Client: A phenylalanine sits among aliphatic side chains on one face of my target, an anti-sigma factor antagonist from a Paracoccaceae bacterium. I have a 71-residue minibinder designed against that face.

The target is MDINATKEGNILISKPLGRLDGTNSRDFEENLKSQLNDDIQNLIIDLEDLVYISSAGLRAILLLAKTLNSKGQKLVLCSLSDQIMEVFEISGFNKVISIHSDRASAISSMG

The starting binder is SSEKEERKEELKEILKVLKKNLKKLEAKLDKLEPGKDSEDKKEKIEDLEDIIELVKEFIEDLEEELKEMDN

A model of the two together, with the target as the first chain:
């Protein structure tokens, strides 16, 4: 899985491409955790190019959110398609993780 | 402290939402089980069952966190 990640100040912005499922979710989670430190404290996951998410993908995102929250850090999502948004809405996880319409809104929410 | 009480109330609100959505997910699963089993329907049922289990796990984790705050 190609993880397209960039830094903007103290924010890491990750833009996964294609599918987030049981074949790649652990690598996705570990890769992003390795890039977070004292200088890079907040995470945006931009889902614009994600076409599918499984329960394993959801778990990876929730575990990342839990990890950041335990350190007083923030994880938000942005740019979800209607299909991906439906997965979060039916589970109720859209009330656990903040979701923004676009990257600019996600960045503004952090500060 | 007031920060601890605010987090506690936040957790309670999240739990209400997740438990409500769990009931909706379970109802959706019930609608998919009747009838002929095809490969597409099997995958939808398995995906939905996995999401239900994930929601249940997250509820249990939050309930444990809330219980630890009372101690």
């Amino acid at each position: 899985m190609d993880i397209n990640a960039t830094k903007e100040g103290n924010i890491l912005i990750s833009k996964p491409l294609g599918r987030l499922d049981g074949t790649n979710s652990r690598d996705f989670e570990e890769n992003l955790k390795s890039q977070l430190n004292d200088d890079i404290q907040n995470l945006i996951i931009d889902l614009e190019d994600l076409v599918y998410i499984s329960s394993a993908g959801l778990r990876a995102i929730l575990l990342l959110a839990k990890t950041l929250n335990s350190k007083g850090q923030k994880l938000v999502l942005c740019s979800l398609s209607d299909q991906i948004m439906e997965v979060f809405e039916i589970s109720g996880f859209n009330k656990v993780i903040s979701i923004h319409s676009d990257r600019a809104s996600a960045i503004s929410s952090m500060g | 402290s007031s920060e601890k009480e605010e987090r506690k109330e936040e957790l309670k609100e999240i739990l209400k939402v997740l438990k409500k959505n769990l009931k909706k997910l379970e109802a959706k699963l019930d609608k998919l089980e009747p009838g002929k089993d095809s490969e597409d329907k099997k995958e939808k049922i398995e995906d939905l069952e996995d999401i239900i289990e994930l929601v249940k796990e997250f509820i249990e984790d939050l309930e444990e966190e809330l219980k630890e705050m009372d101690n």

Consultant: That is target F93. Binder helix 2 meets it through L54, V55 and F58, while helix 1 runs along target I90 to V96. Every structure and binding change here is computed, with no measurement to confirm it.

Client: Consider N21→A + D47→Y + F58→L in the binder. Does it raise, lower or preserve binding?

Consultant: It raises predicted binding. A21 gives up hydrogen bonds to the target backbone at E89 and I90 but stays against S91. Where aspartate only grazed target Y52, Y47 rests on it and hydrogen-bonds to the I53 backbone. Binder L58 keeps the phenylalanine's hydrophobic partners. Y47 may explain the gain, though no swap is isolated. This becomes the current lead.

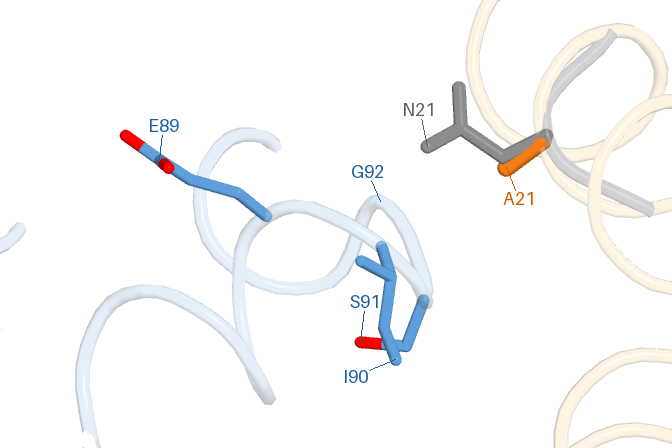
N21→A beside target E89 to G92, with the old side chain gray, the new one orange and target residues blue. These views use one predicted model apiece and draw its polar contacts as dashes; only those that persist from model to model count as bonds in the text.

Client: Should A21→R + D50→K + E57→F go into affinity maturation?

Consultant: No; it seems to undermine predicted binding severely, with no reliable placement. Losing E57's salt bridge to target R59 and adding positive charge nearby at 50 could both hurt.

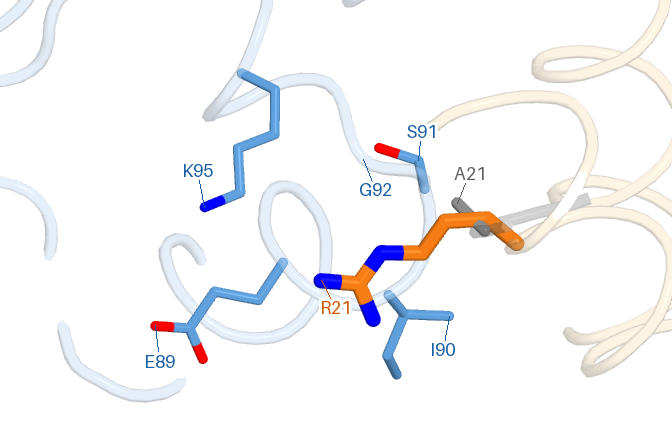
A21→R with target E89 to G92 and K95.

Client: Say we engineered R7→Y + L25→Q + I51→H. Gain, loss or no real change?

Consultant: A large predicted loss. The binder shifts: Y7 reaches target K66, H51 leaves S55 for V87 and I90, and Y47 loses Y52. Q25 still meets target I90, but polar groups probably suit that greasy surface poorly.

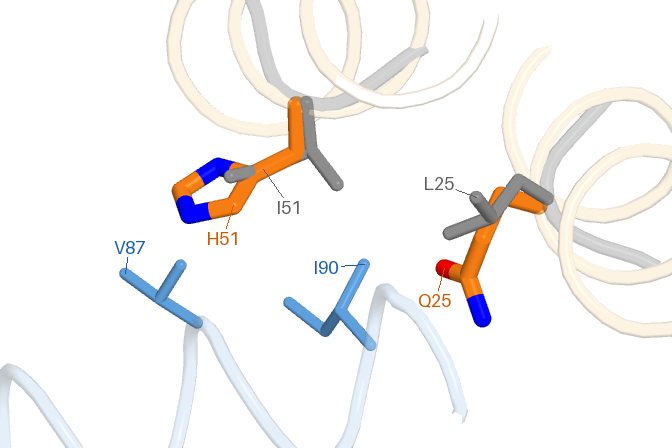
I51→H and L25→Q near target V87 and I90, with the old binder overlaid on the new pose.

Client: Tell me whether I14→L + L54→M + E57→M gains or loses affinity.

Consultant: It loses much of its predicted affinity and has no dependable pose. Binder L54 had nestled among target S55, L58, R59, L62 and F93. Flexible methionine may fit there less well, and M57 cannot form a salt bridge.

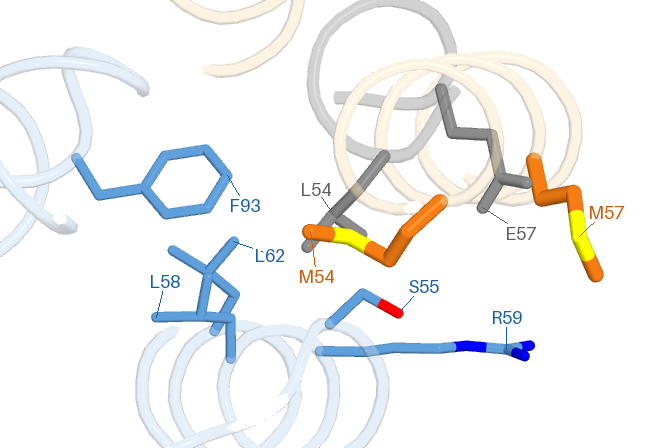
L54→M and E57→M with target S55, L58, R59, L62 and F93.

Client: Give a verdict on V17→A + Y47→F + L54→N: tighter, looser or the same?

Consultant: Far looser in the model, with placement uncertain. Phenylalanine lacks Y47's hydroxyl, and asparagine brings a polar amide to a largely hydrophobic spot. Either might be costly.

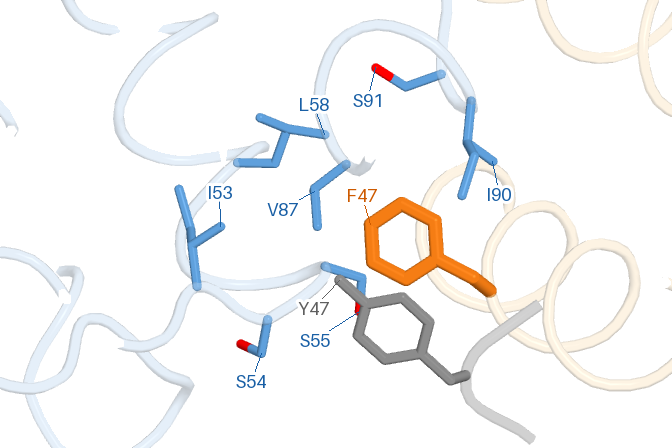
Y47→F with target I53 to S55, L58, V87, I90 and S91.

Client: Explain briefly how R7→Q + L54→Y + D61→E changes binding.

Consultant: It sharply erodes predicted binding. Y54 keeps target S55 and R59 but loses L58, L62 and F93, suggesting the ring cannot settle where leucine did. E61 pairs with target R59, apparently without compensating, and Q7 makes no lasting contact.

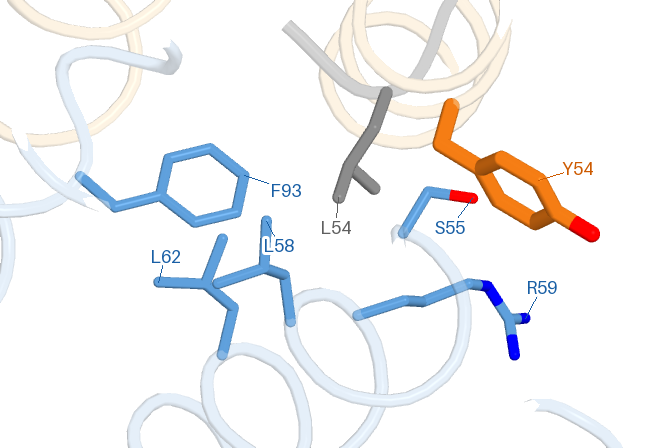
L54→Y with target S55, L58, R59, L62 and F93.

Client: Consider I14→R + L18→A + L58→V. Is binding raised, lowered or preserved?

Consultant: Greatly lowered, by prediction. A18 lets go of target G92 and F93, V58 retains only F93, and R14 finds no steady partner. The smaller side chains probably leave the hydrophobic patch underfilled.

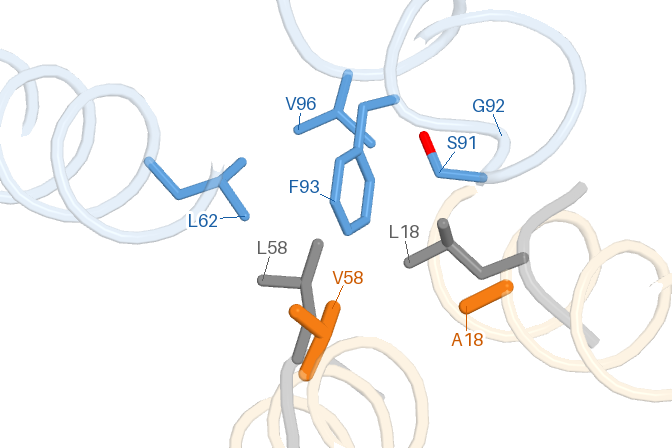
L58→V and L18→A with target L62, S91 to F93 and V96.

Client: Should I14→L + V17→A + Y47→R go forward?

Consultant: No; predicted binding falls steeply, and no trustworthy pose emerges. The swaps remove the ring that lay against target Y52 and shorten the side chain beside K95, but the blame cannot be divided.

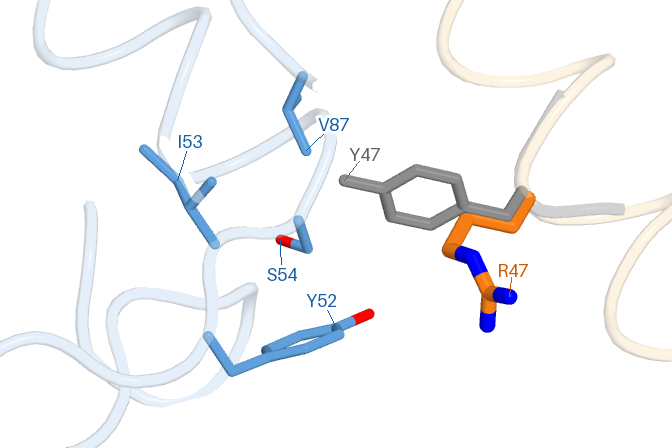
Y47→R with target Y52 to S54 and V87, the variant overlaid on the earlier pose.

Client: Say we introduce L25→V + D61→E. Gain, loss or no change?

Consultant: A predicted loss. V25 still touches target I90, and E61 gains a salt bridge to K66, so the contacts do not explain it. Shorter valine may cover I90 less well.

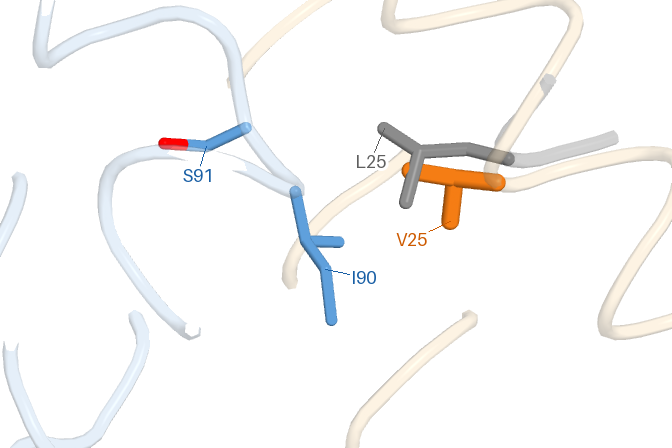
L25→V with target I90 and S91.

Client: Does Y47→F + D50→G + D61→M gain or lose affinity?

Consultant: It loses predicted affinity. F47 moves from target Y52 to S54 and V87, without the backbone hydrogen bond, which hints that the hydroxyl positions the ring. Glycine may also weaken helix 2, and M61 finds no stable partner.

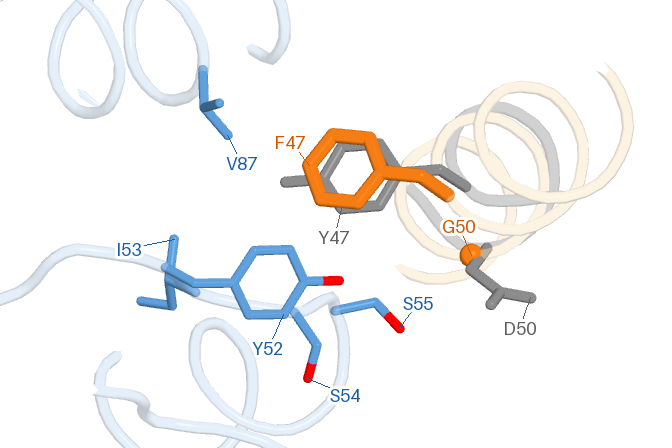
Y47→F and D50→G with target Y52 to S55 and V87.

Client: Your verdict on Y47→H + L54→E + E57→L?

Consultant: Much looser, as modelled, and the binder cannot be placed reliably. Burying glutamate near target F93 would probably be expensive, while L57 cannot pair with R59's charge.

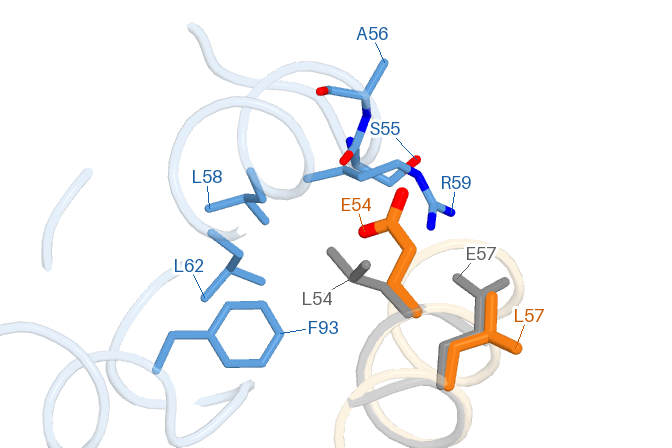
L54→E and E57→L with target S55, A56, L58, R59, L62 and F93, the variant overlaid on the earlier pose.

Client: How does L25→A + Y47→K change binding?

Consultant: It erodes predicted binding, and the pose changes. K47 trades target Y52 and I53 for a salt bridge with E86, while A25 scarcely reaches I90. The charge pair seems a poor exchange for the lost packing.

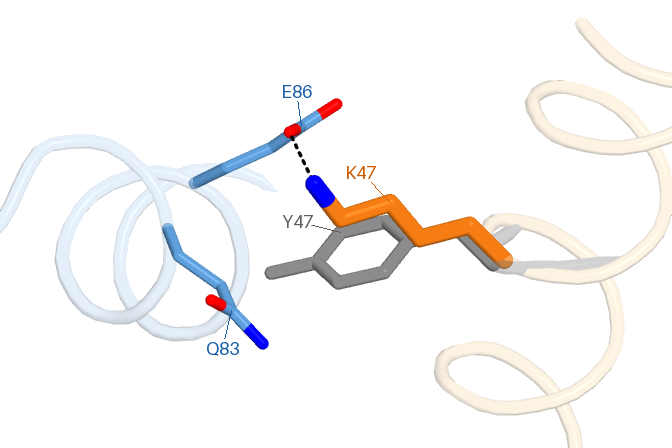
Y47→K with target Q83 and E86, the old binder overlaid on the new pose.

Client: Consider D50→Y + L54→I + L58→V. Is binding raised, lowered or preserved?

Consultant: The model lowers it drastically and settles on no clear pose. Isoleucine and valine branch close to the backbone, so they may fit around target L62 and F93 less well than leucines. Y50 also adds bulk near target S55.

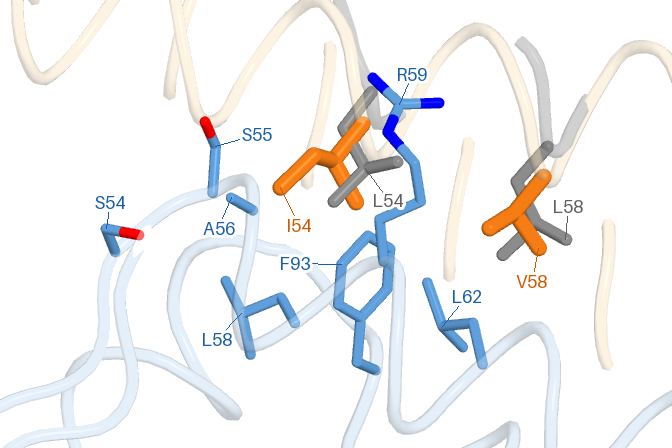
L54→I and L58→V with target S54 to A56, L58, R59, L62 and F93, the variant overlaid on the earlier pose.

Client: Should R7→P + E57→H go into maturation?

Consultant: No; it seems to undermine predicted binding badly. H57 only brushes target R59, losing the salt bridge. Proline may also distort helix 1, whose L18 loses target G92.

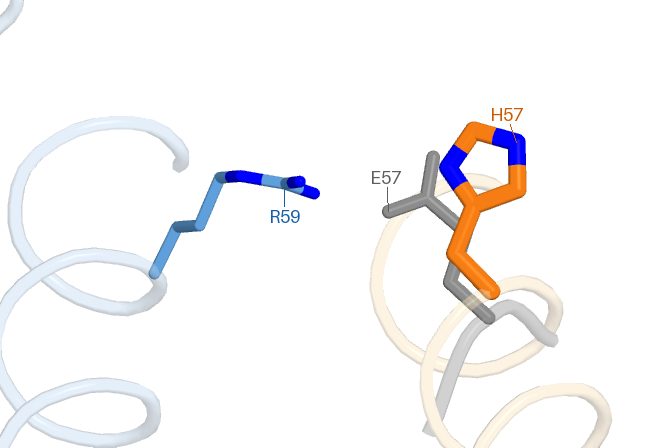
E57→H with target R59.

Client: Say we engineered V17→D + L58→Y. Gain, loss or no real change?

Consultant: A predicted gain, making this the current lead. The partners are unchanged: target K95 for D17, and L62, F93 and V96 for Y58. The ring may fill that patch more fully, and aspartate may complement the lysine, though no salt bridge appears. Neither swap is isolated.

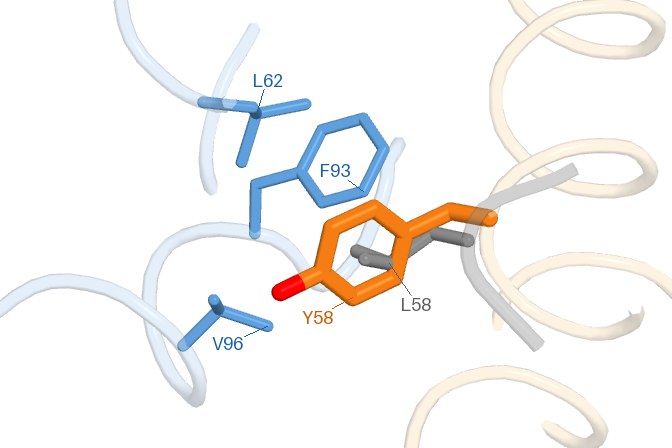
L58→Y with target L62, F93 and V96.

Client: Tell me whether L25→Q + Y58→F gains or loses affinity.

Consultant: It loses predicted affinity. Q25 still meets target I90, and F58 keeps L62, F93 and V96, so the contacts give no explanation. Either the polar amide or the missing hydroxyl could be responsible.

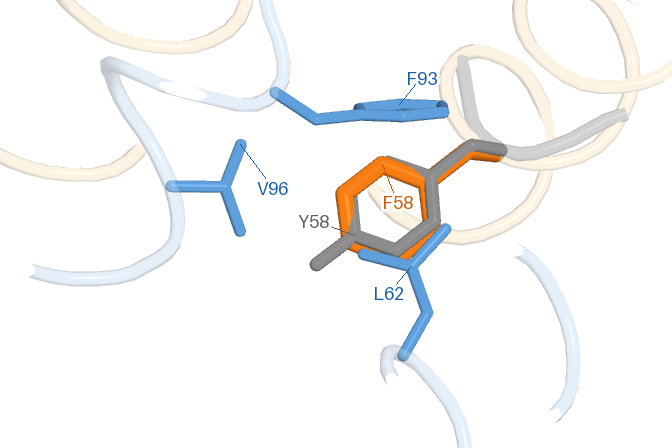
Y58→F with target L62, F93 and V96.

Client: Which design is best overall?

Consultant: The one carrying V17→D + N21→A + D47→Y + F58→Y relative to the start. It is predicted to bind far better, with a confidently modelled interface.

Its sequence is SSEKEERKEELKEILKDLKKALKKLEAKLDKLEPGKDSEDKKEKIEYLEDIIELVKEYIEDLEEELKEMDN

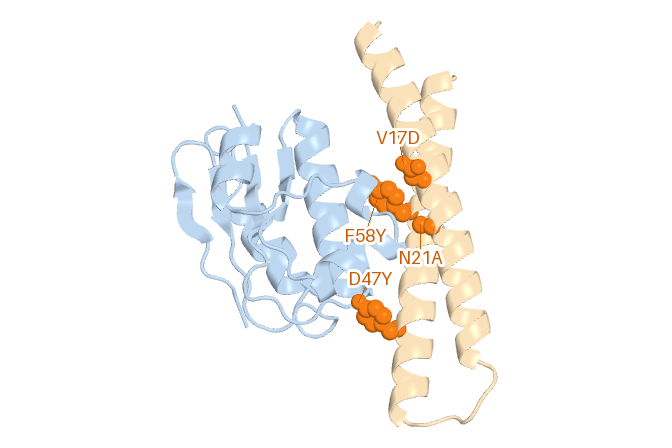
The final complex, with the target pale blue, the binder pale orange and side chains that differ from the start as orange spheres.

Client: So what does this target want from a binder?

Consultant: The predictions favor a hydrophobic center around target F93, built from binder L18, L54, V55 and a large side chain at 58, tyrosine in the best design. Leucine at 54 looks especially important, since every variant replacing it fares far worse.

Around that center, they favor binder Y47 for target Y52 and the I53 backbone, E57 for R59, L25 for I90, and I51 for S55 and S91. Small A21 suits target S91, and D17 is accommodated beside K95.

They disfavor shrinking the central side chains, placing polar groups at 25 or 54, removing the charge at 57, and giving up Y47 for a salt bridge elsewhere. Because the swaps come in groups, each preference remains an inference.